Mutating a minibinder against a PadR family regulator

The target is a PadR family transcriptional regulator from Actinomycetospora.

Target sequence: MAPGRGAILLTMTTTASRRATGSRARIRDRGQVDAIVLAALADGPLRQDEIADVLRSQVGDALDLPFSRIVPTLHRLQRNRLVSRPSQDPRRYRLTDTGTRSLAARRRAADAFAASLHHLADGGGR

Starting binder sequence: SNEEFIEAIKEKIESTKEVKKAKKEGKDPEKVKETLAKNIIDLEDFKIALDEDEDEDEDEDREEIKKLLKKLKKLIKSLL

Here is the predicted structure of the unmutated complex.
Amino acid sequence: MAPGRGAILLTMTTTASRRATGSRARIRDRGQVDAIVLAALADGPLRQDEIADVLRSQVGDALDLPFSRIVPTLHRLQRNRLVSRPSQDPRRYRLTDTGTRSLAARRRAADAFAASLHHLADGGGR
Amino acid sequence: SNEEFIEAIKEKIESTKEVKKAKKEGKDPEKVKETLAKNIIDLEDFKIALDEDEDEDEDEDREEIKKLLKKLKKLIKSLL
Repeated sequence: MAPGRGAILLTMTTTASRRATGSRARIRDRGQVDAIVLAALADGPLRQDEIADVLRSQVGDALDLPFSRIVPTLHRLQRNRLVSRPSQDPRRYRLTDTGTRSLAARRRAADAFAASLHHLADGGGR
Repeated sequence: SNEEFIEAIKEKIESTKEVKKAKKEGKDPEKVKETLAKNIIDLEDFKIALDEDEDEDEDEDREEIKKLLKKLKKLIKSLL
């Protein structure tokens, strides 16, 4: 009945496609937001404001990720031990070993989903 | 997302209550200092996030967030 019932990645992709002429997609799936924030930390530790800046500069044209999404995501990732803040630098978040593995797994799943969607929508038509 | 924000603040309130108890009991003074410092930073980050993302939606969750941040601030101040 309501839009957005479909797969979470599909919902984001569909919204972005419909709004390609000037809108940014809003990610509704918390797991996808988690993956994006983890990816921002792939190259090393960052402060919260630096994470927001990286996301705005790198994907801000396509995705709407305000501080109200980023901050609780970081706290959730820290609670789940996917990121940490060392005692000597408590403003910077870094990936843990588990977080690095989680990011890799999430990237593979996203690639598989996107490839499957593309195949069925473009090449699987009969 | 406001629900997740509220949850994060509530967890820091509980963390700070645990710091207060540990300080009163004289336990783990290094951990007490470390946790308090992180909770101070988190309070600042929560306030920045609330201010930066202010949209004009009138939302009971925003009022609850403000109330919880005042509670966290007061609790932290009692330990300084």

Every structure and outcome here comes from computation, and no affinity has been measured.

1. Problem: In the starting design, our first template, binder Ile41 on helix 2 rests against target Pro90 and Arg91. Would I regret ordering Ile41Trp? Solution: Probably; predicted binding gets worse. The candidate has no reliable placement on the target, perhaps because tryptophan is too bulky beside this loop.

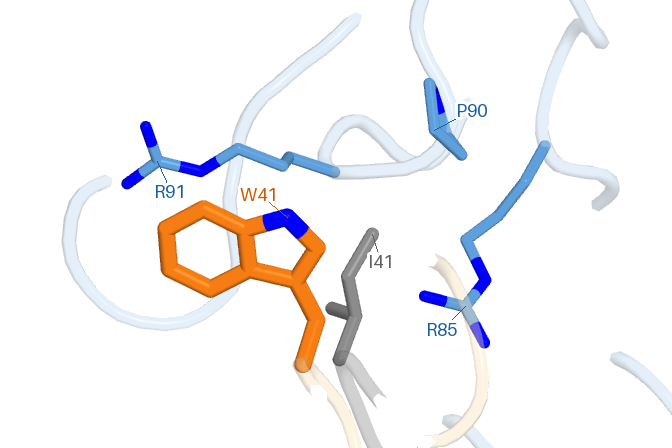
Ile41Trp near target Arg85, Pro90 and Arg91, with the old side chain gray, the new one orange and target residues blue. In every panel, a dashed line is a polar contact in that particular model; the text follows the consensus of the predictions, so the two can differ.

2. Problem: Next to binder Ile41, Asp42 touches target His75 and forms a salt bridge with target Arg85. Do Ile41Phe and Asp42Phe improve on the template's affinity? Solution: No, predicted affinity is poorer. No dependable binding mode emerges. Aromatic crowding or the missing charge pair could be responsible.

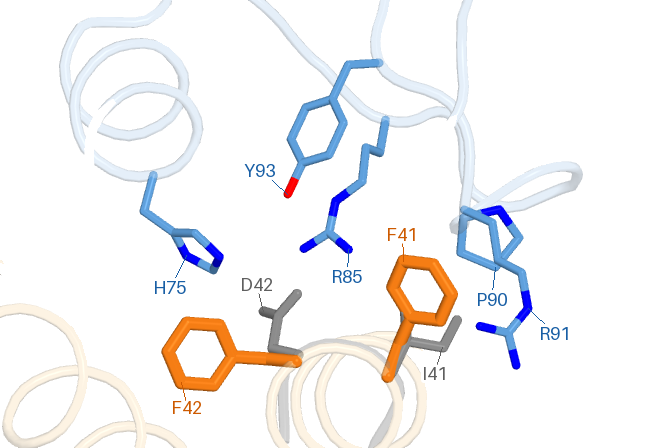
Ile41Phe and Asp42Phe overlaid on the template's pose, near target His75, Arg85, Pro90 and Arg91.

3. Problem: Binder Lys38, on helix 2, touches target Pro90 and hydrogen-bonds to the target's Arg85 backbone. Binder loop residue Asp53 contacts target Pro66 and bonds to the target's Phe67 and Ser68 backbone. Evaluate Lys38Arg with Asp53Glu: better, worse or equivalent? Solution: Equivalent in the prediction, so the template stays. Arg38 grazes target Arg85, while Glu53 hydrogen-bonds to target Ser68. Preserving both charges may soften the change.

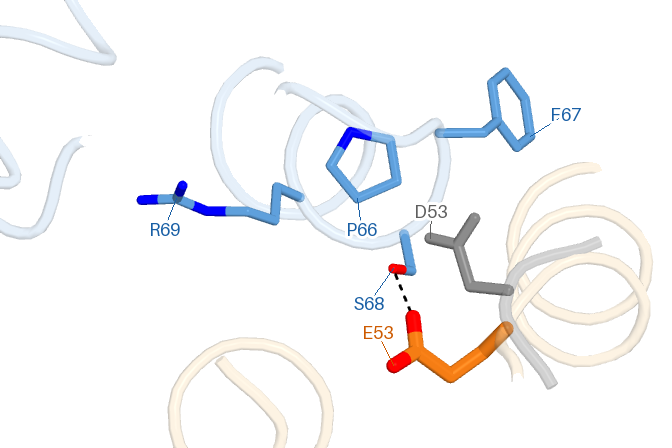
Asp53Glu beside target Pro66, Phe67, Ser68 and Arg69.

4. Problem: On binder helix 1, Phe5 meets target Val71, while Glu7 has no steady partner. Would I regret Phe5His with Glu7Lys? Solution: Probably; modelled binding weakens. The candidate's placement is uncertain. Histidine may suit the nonpolar contact less, or lysine may be unwelcome near this arginine-rich surface.

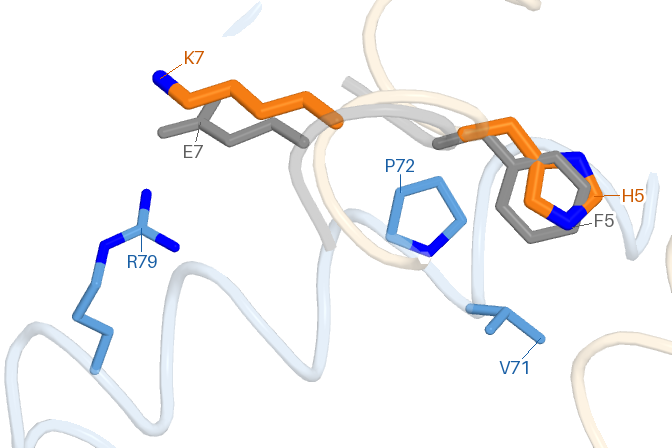
Phe5His and Glu7Lys with target Val71, Pro72 and Arg79.

5. Problem: On binder helix 2, Glu34 touches target Ser87, and Lys47 makes no lasting contact. Do Glu34Lys and Lys47Glu raise affinity? Solution: No, computed affinity falls, and no convincing complex forms. Net charge is unchanged, suggesting that where the charges sit matters.

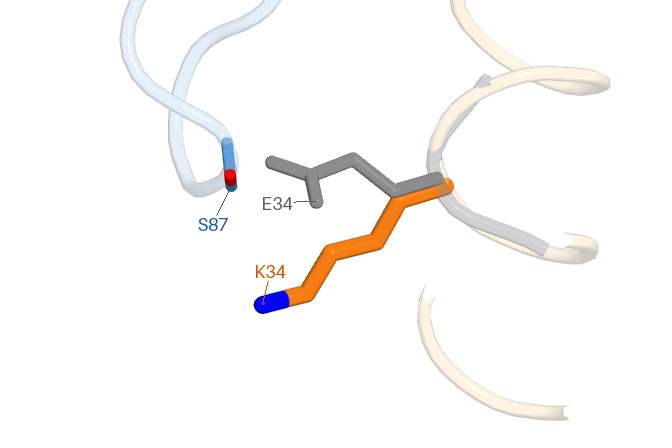
Glu34Lys overlaid on the template's pose, beside target Ser87.

6. Problem: The binder's terminal Ser1 brushes target Ser68 and Arg69, while its Ile48, on helix 2, lacks a steady contact. How do Ser1Met and Ile48Phe rate together? Solution: A far better predicted binder, which becomes the template. Met1 lies against target Arg69, and Phe48 reaches target Asp49 and Phe67. Both larger side chains plausibly bury more surface, though their contributions cannot be separated.

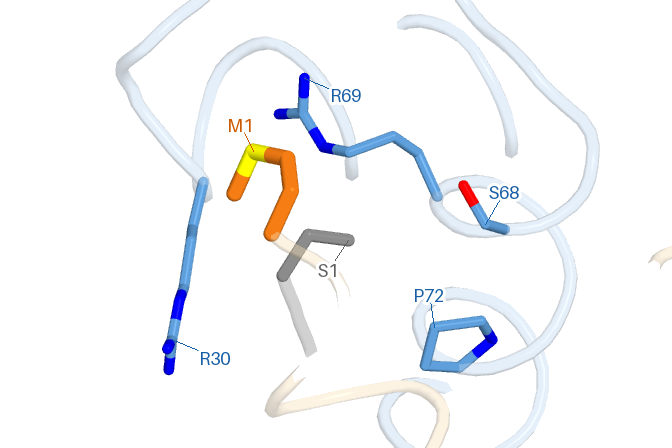
Ser1Met with target Arg30, Ser68, Arg69 and Pro72.

7. Problem: Binder Ala8, on helix 1, sits against target Pro72, and binder Asp45, on helix 2, against target Gln48. Would ordering Ala8Lys with Asp45Leu be cause for regret? Solution: Probably; predicted binding is far worse, with no trustworthy pose. Lysine may not fit where alanine does, or leucine may be a poor partner for the polar glutamine.

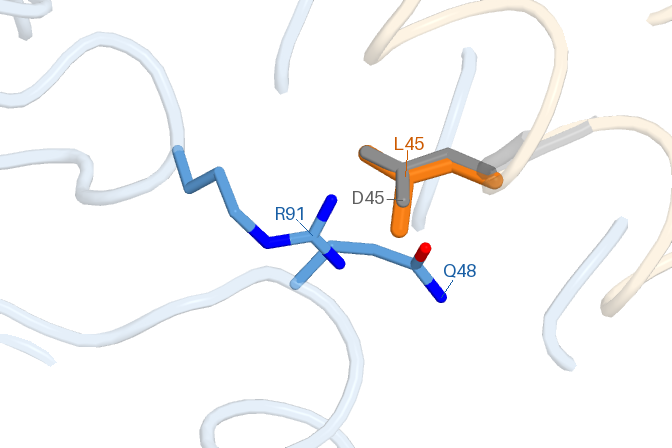
Asp45Leu overlaid on the template's pose, near target Gln48 and Arg91.

8. Problem: On binder helix 2, Glu44 pairs with target Arg91, and Asp45 touches target Gln48. Do Glu44Asp and Asp45Ala give better affinity? Solution: No, expected affinity is poorer. Asp44 has no steady partner, Ala45 only skims target Gln48 and Phe67, and binder Glu52 leaves target Phe67. The shortened side chains probably lack the necessary reach.

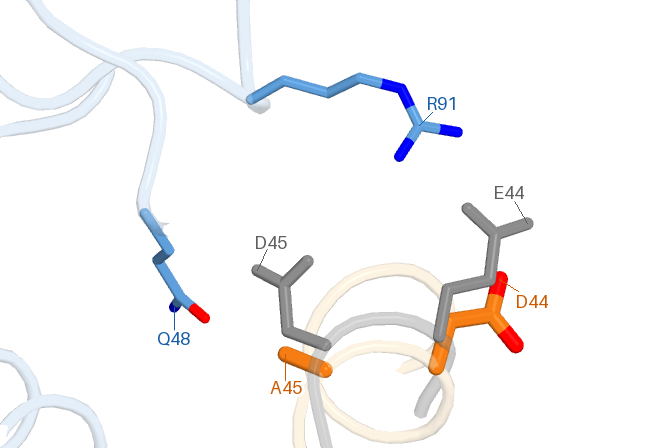
Glu44Asp and Asp45Ala with target Gln48 and Arg91.

9. Problem: Binder Lys38 lies against target Arg85 and Pro90, bonding to the former's backbone, while binder Glu52, on helix 2, touches target Phe67. Evaluate Lys38Tyr with Glu52Arg. Solution: A better binder by prediction, and the new template. Tyr38 keeps that packing and hydrogen-bonds to the backbone of target Arg85, Pro86 and Ser87, while Arg52 retains target Phe67. Binder Met1 and Glu4 lose their packing against target Arg69 and Arg30, respectively. A closer fit to the loop may outweigh those losses, but neither mutation is tested alone.

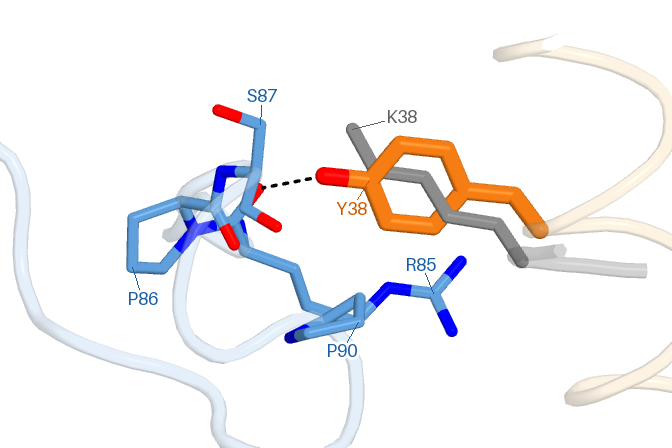
Lys38Tyr beside target Arg85, Pro86, Ser87 and Pro90.

10. Problem: Binder Glu4, on helix 1, forms salt bridges with target Arg30 and Arg76 and touches target Pro72. Binder Phe46, on helix 2, covers target Val71 and His75. Would I regret Glu4Asn with Phe46Tyr? Solution: Probably; computed binding is far worse. Both positions keep their packing, and Tyr46 adds a hydrogen bond to target His75, but Asn4 replaces the salt bridges with a hydrogen bond to target Arg30. Lost charge pairing or the cost of burying a hydroxyl could explain the drop.

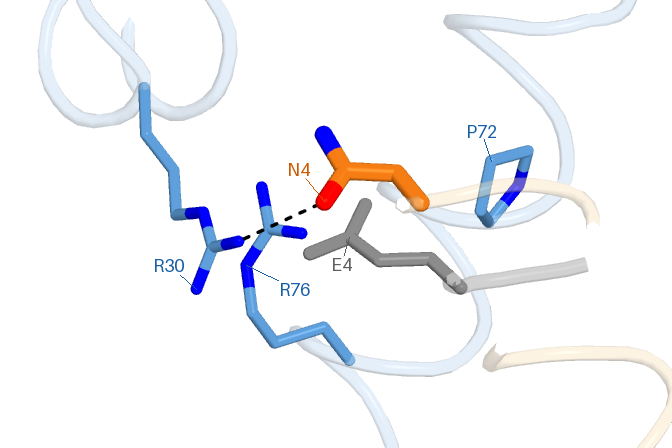
Glu4Asn with target Arg30, Pro72 and Arg76.

11. Problem: Binder Phe5 now rests against target Ser68. Does Phe5Leu improve affinity? Solution: No, predicted affinity is about equal, and the template stays. Leu5 meets target Pro72, binder Glu4 pairs with target Arg69, and binder Asp45 reaches target Val71. However, binder Phe48 and Ala49 both lose target Phe67, so gains and losses may cancel.

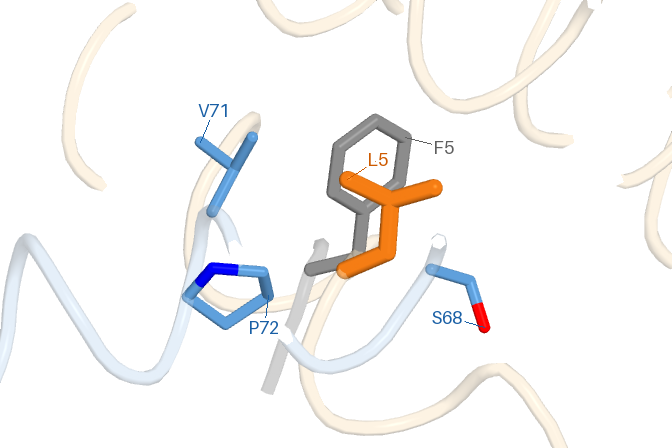
Phe5Leu with target Ser68, Val71 and Pro72.

12. Problem: On binder helix 2, Asp42 touches target His75 and pairs with target Arg85, while Ala49 meets target Phe67. Is a candidate with Asp42Gln and Ala49Lys better, worse or equivalent? Solution: A far worse binder as modelled, without a reliable placement. Glutamine cannot preserve the salt bridge, and lysine puts a long, charged chain at a small nonpolar contact. Either might cause the decline.

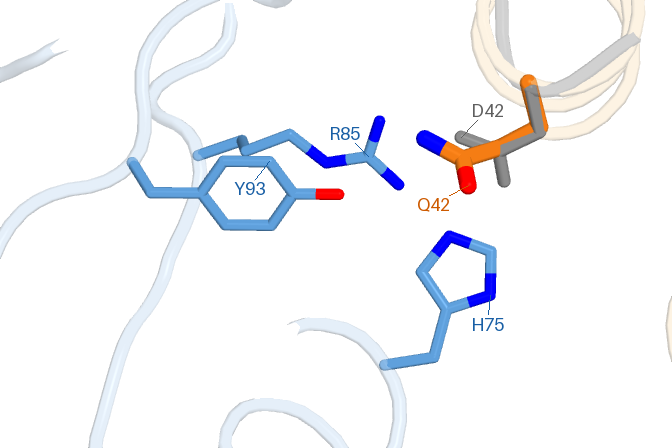
Asp42Gln overlaid on the template's pose, near target His75, Arg85 and Tyr93.

13. Problem: Binder Glu44 pairs with target Arg91, and binder Phe46 lies over target Val71 and His75. Would I regret ordering Glu44Tyr with Phe46Gln? Solution: Probably; predicted binding falls sharply, and the pose is uncertain. Removing a charge pair and a hydrophobic contact together likely leaves helix 2 poorly anchored.

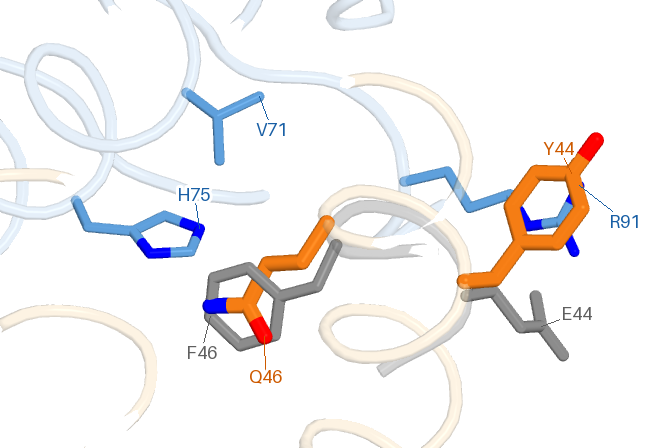
Glu44Tyr and Phe46Gln with target Val71, His75 and Arg91.

14. Problem: Binder Ala49 touches target Phe67, while binder Asp53 contacts target Pro66 and hydrogen-bonds to target Phe67 and Ser68. Do Ala49Ser and Asp53Val increase affinity? Solution: Yes, computed affinity is better, and this becomes the template. Ser49 lightly touches target Ser68, Val71 and Pro72, and Val53 grazes target Ser68. The binder shifts: its Asp45 and Arg52 now hydrogen-bond to target Gln48, and Asp45 meets target Val71, although its Phe5 and Phe48 leave target Ser68 and Phe67, respectively. The benefit may come from this repositioning more than from the new side chains' own contacts.

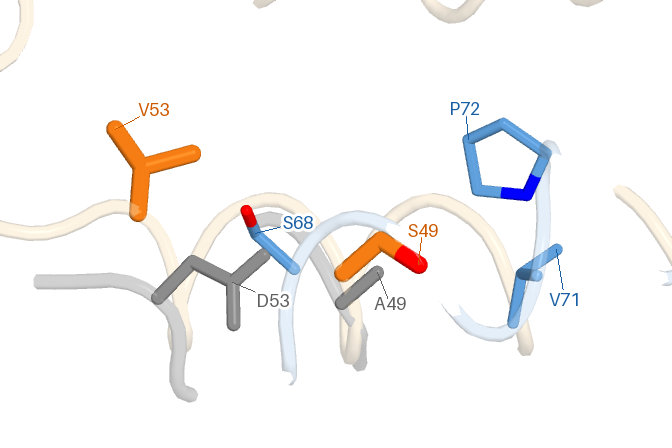
Ala49Ser and Asp53Val near target Ser68, Val71 and Pro72, with the old binder overlaid on the new pose.

15. Problem: Binder Tyr38 bonds to the backbone of target Arg85, Pro86 and Ser87. Binder Arg52 bonds to target Gln48, touches target Phe67 and Ser68, and sits near the like charge of target Arg56. Evaluate Tyr38Phe with Arg52Gly. Solution: A far worse predicted binder. Phe38 still lies against the loop but makes no hydrogen bonds, and Gly52 has no steady contact, though binder Glu34 gains a bond to target Ser87. The missing hydroxyl, the lost arginine contacts or glycine's tendency to loosen helices could each contribute.

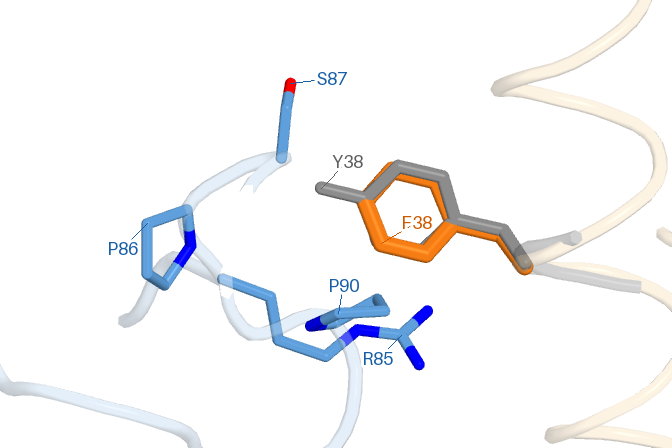
Tyr38Phe beside target Arg85, Pro86, Ser87 and Pro90.

16. Problem: In the current template, binder Phe5 lies against target Pro72. Would I regret Phe5Leu here? Solution: No, it improves predicted binding and is kept. Leu5 holds the same contact, binder Glu4 gains a salt bridge to target Arg69, binder Asp42 hydrogen-bonds to target His75, and binder Phe48 meets target Gln48. The smaller side chain may let other residues settle closer. Unlike in candidate 11, it costs no contacts with target Phe67, which may explain the different outcome.

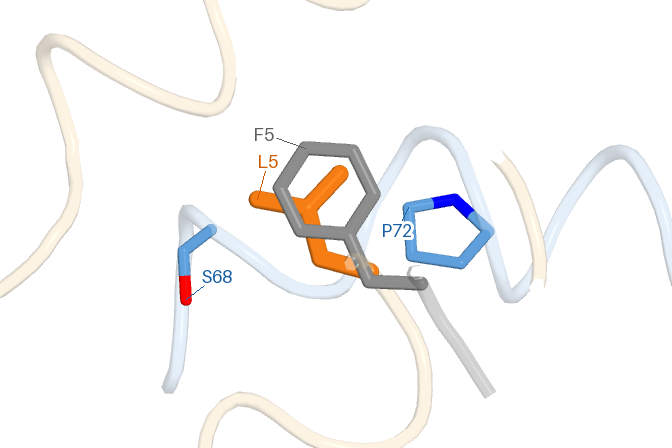
Phe5Leu with target Ser68 and Pro72.

Candidate 16 is the best overall, with a confidently modelled interface and far better predicted binding than the start. It carries Ser1Met, Phe5Leu, Lys38Tyr, Ile48Phe, Ala49Ser, Glu52Arg and Asp53Val.

Final sequence: MNEELIEAIKEKIESTKEVKKAKKEGKDPEKVKETLAYNIIDLEDFKFSLDRVEDEDEDEDREEIKKLLKKLKKLIKSLL

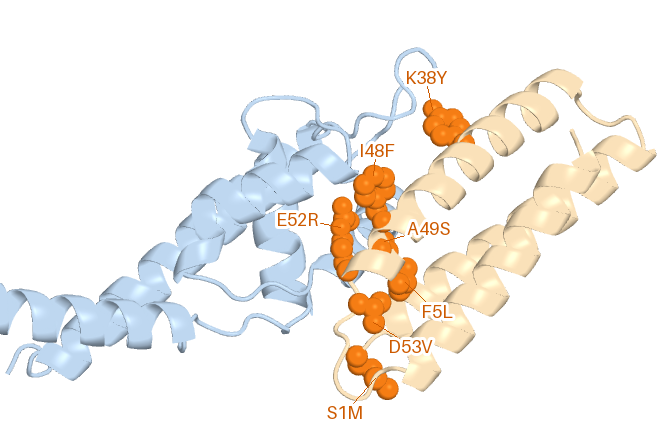
The final complex, with the target pale blue, the binder pale orange and side chains that differ from the start as orange spheres.

The predictions favor acidic binder residues facing the target's arginines: Glu4 for target Arg30, Arg69 and Arg76, Glu11 for target Arg79, Asp42 for target Arg85, and Glu44 for target Arg91. They favor nonpolar Leu5 and Ala8 against target Pro72, and Phe46 against target Val71 and His75. Binder Tyr38 and Ile41 suit the target loop around Pro90, while binder Asp45, Phe48 and Arg52 surround target Gln48 with hydrogen bonds and packing.

They disfavor aromatic bulk at binder position 41 and candidates that remove the acids at 4, 42, 44 or 45, put lysine at 8 or 49, make 46 more polar, or strip the hydrogen-bonding groups from 38 and 52. Most of these lessons rest on paired mutations, and a mutation's value can depend on the template that receives it.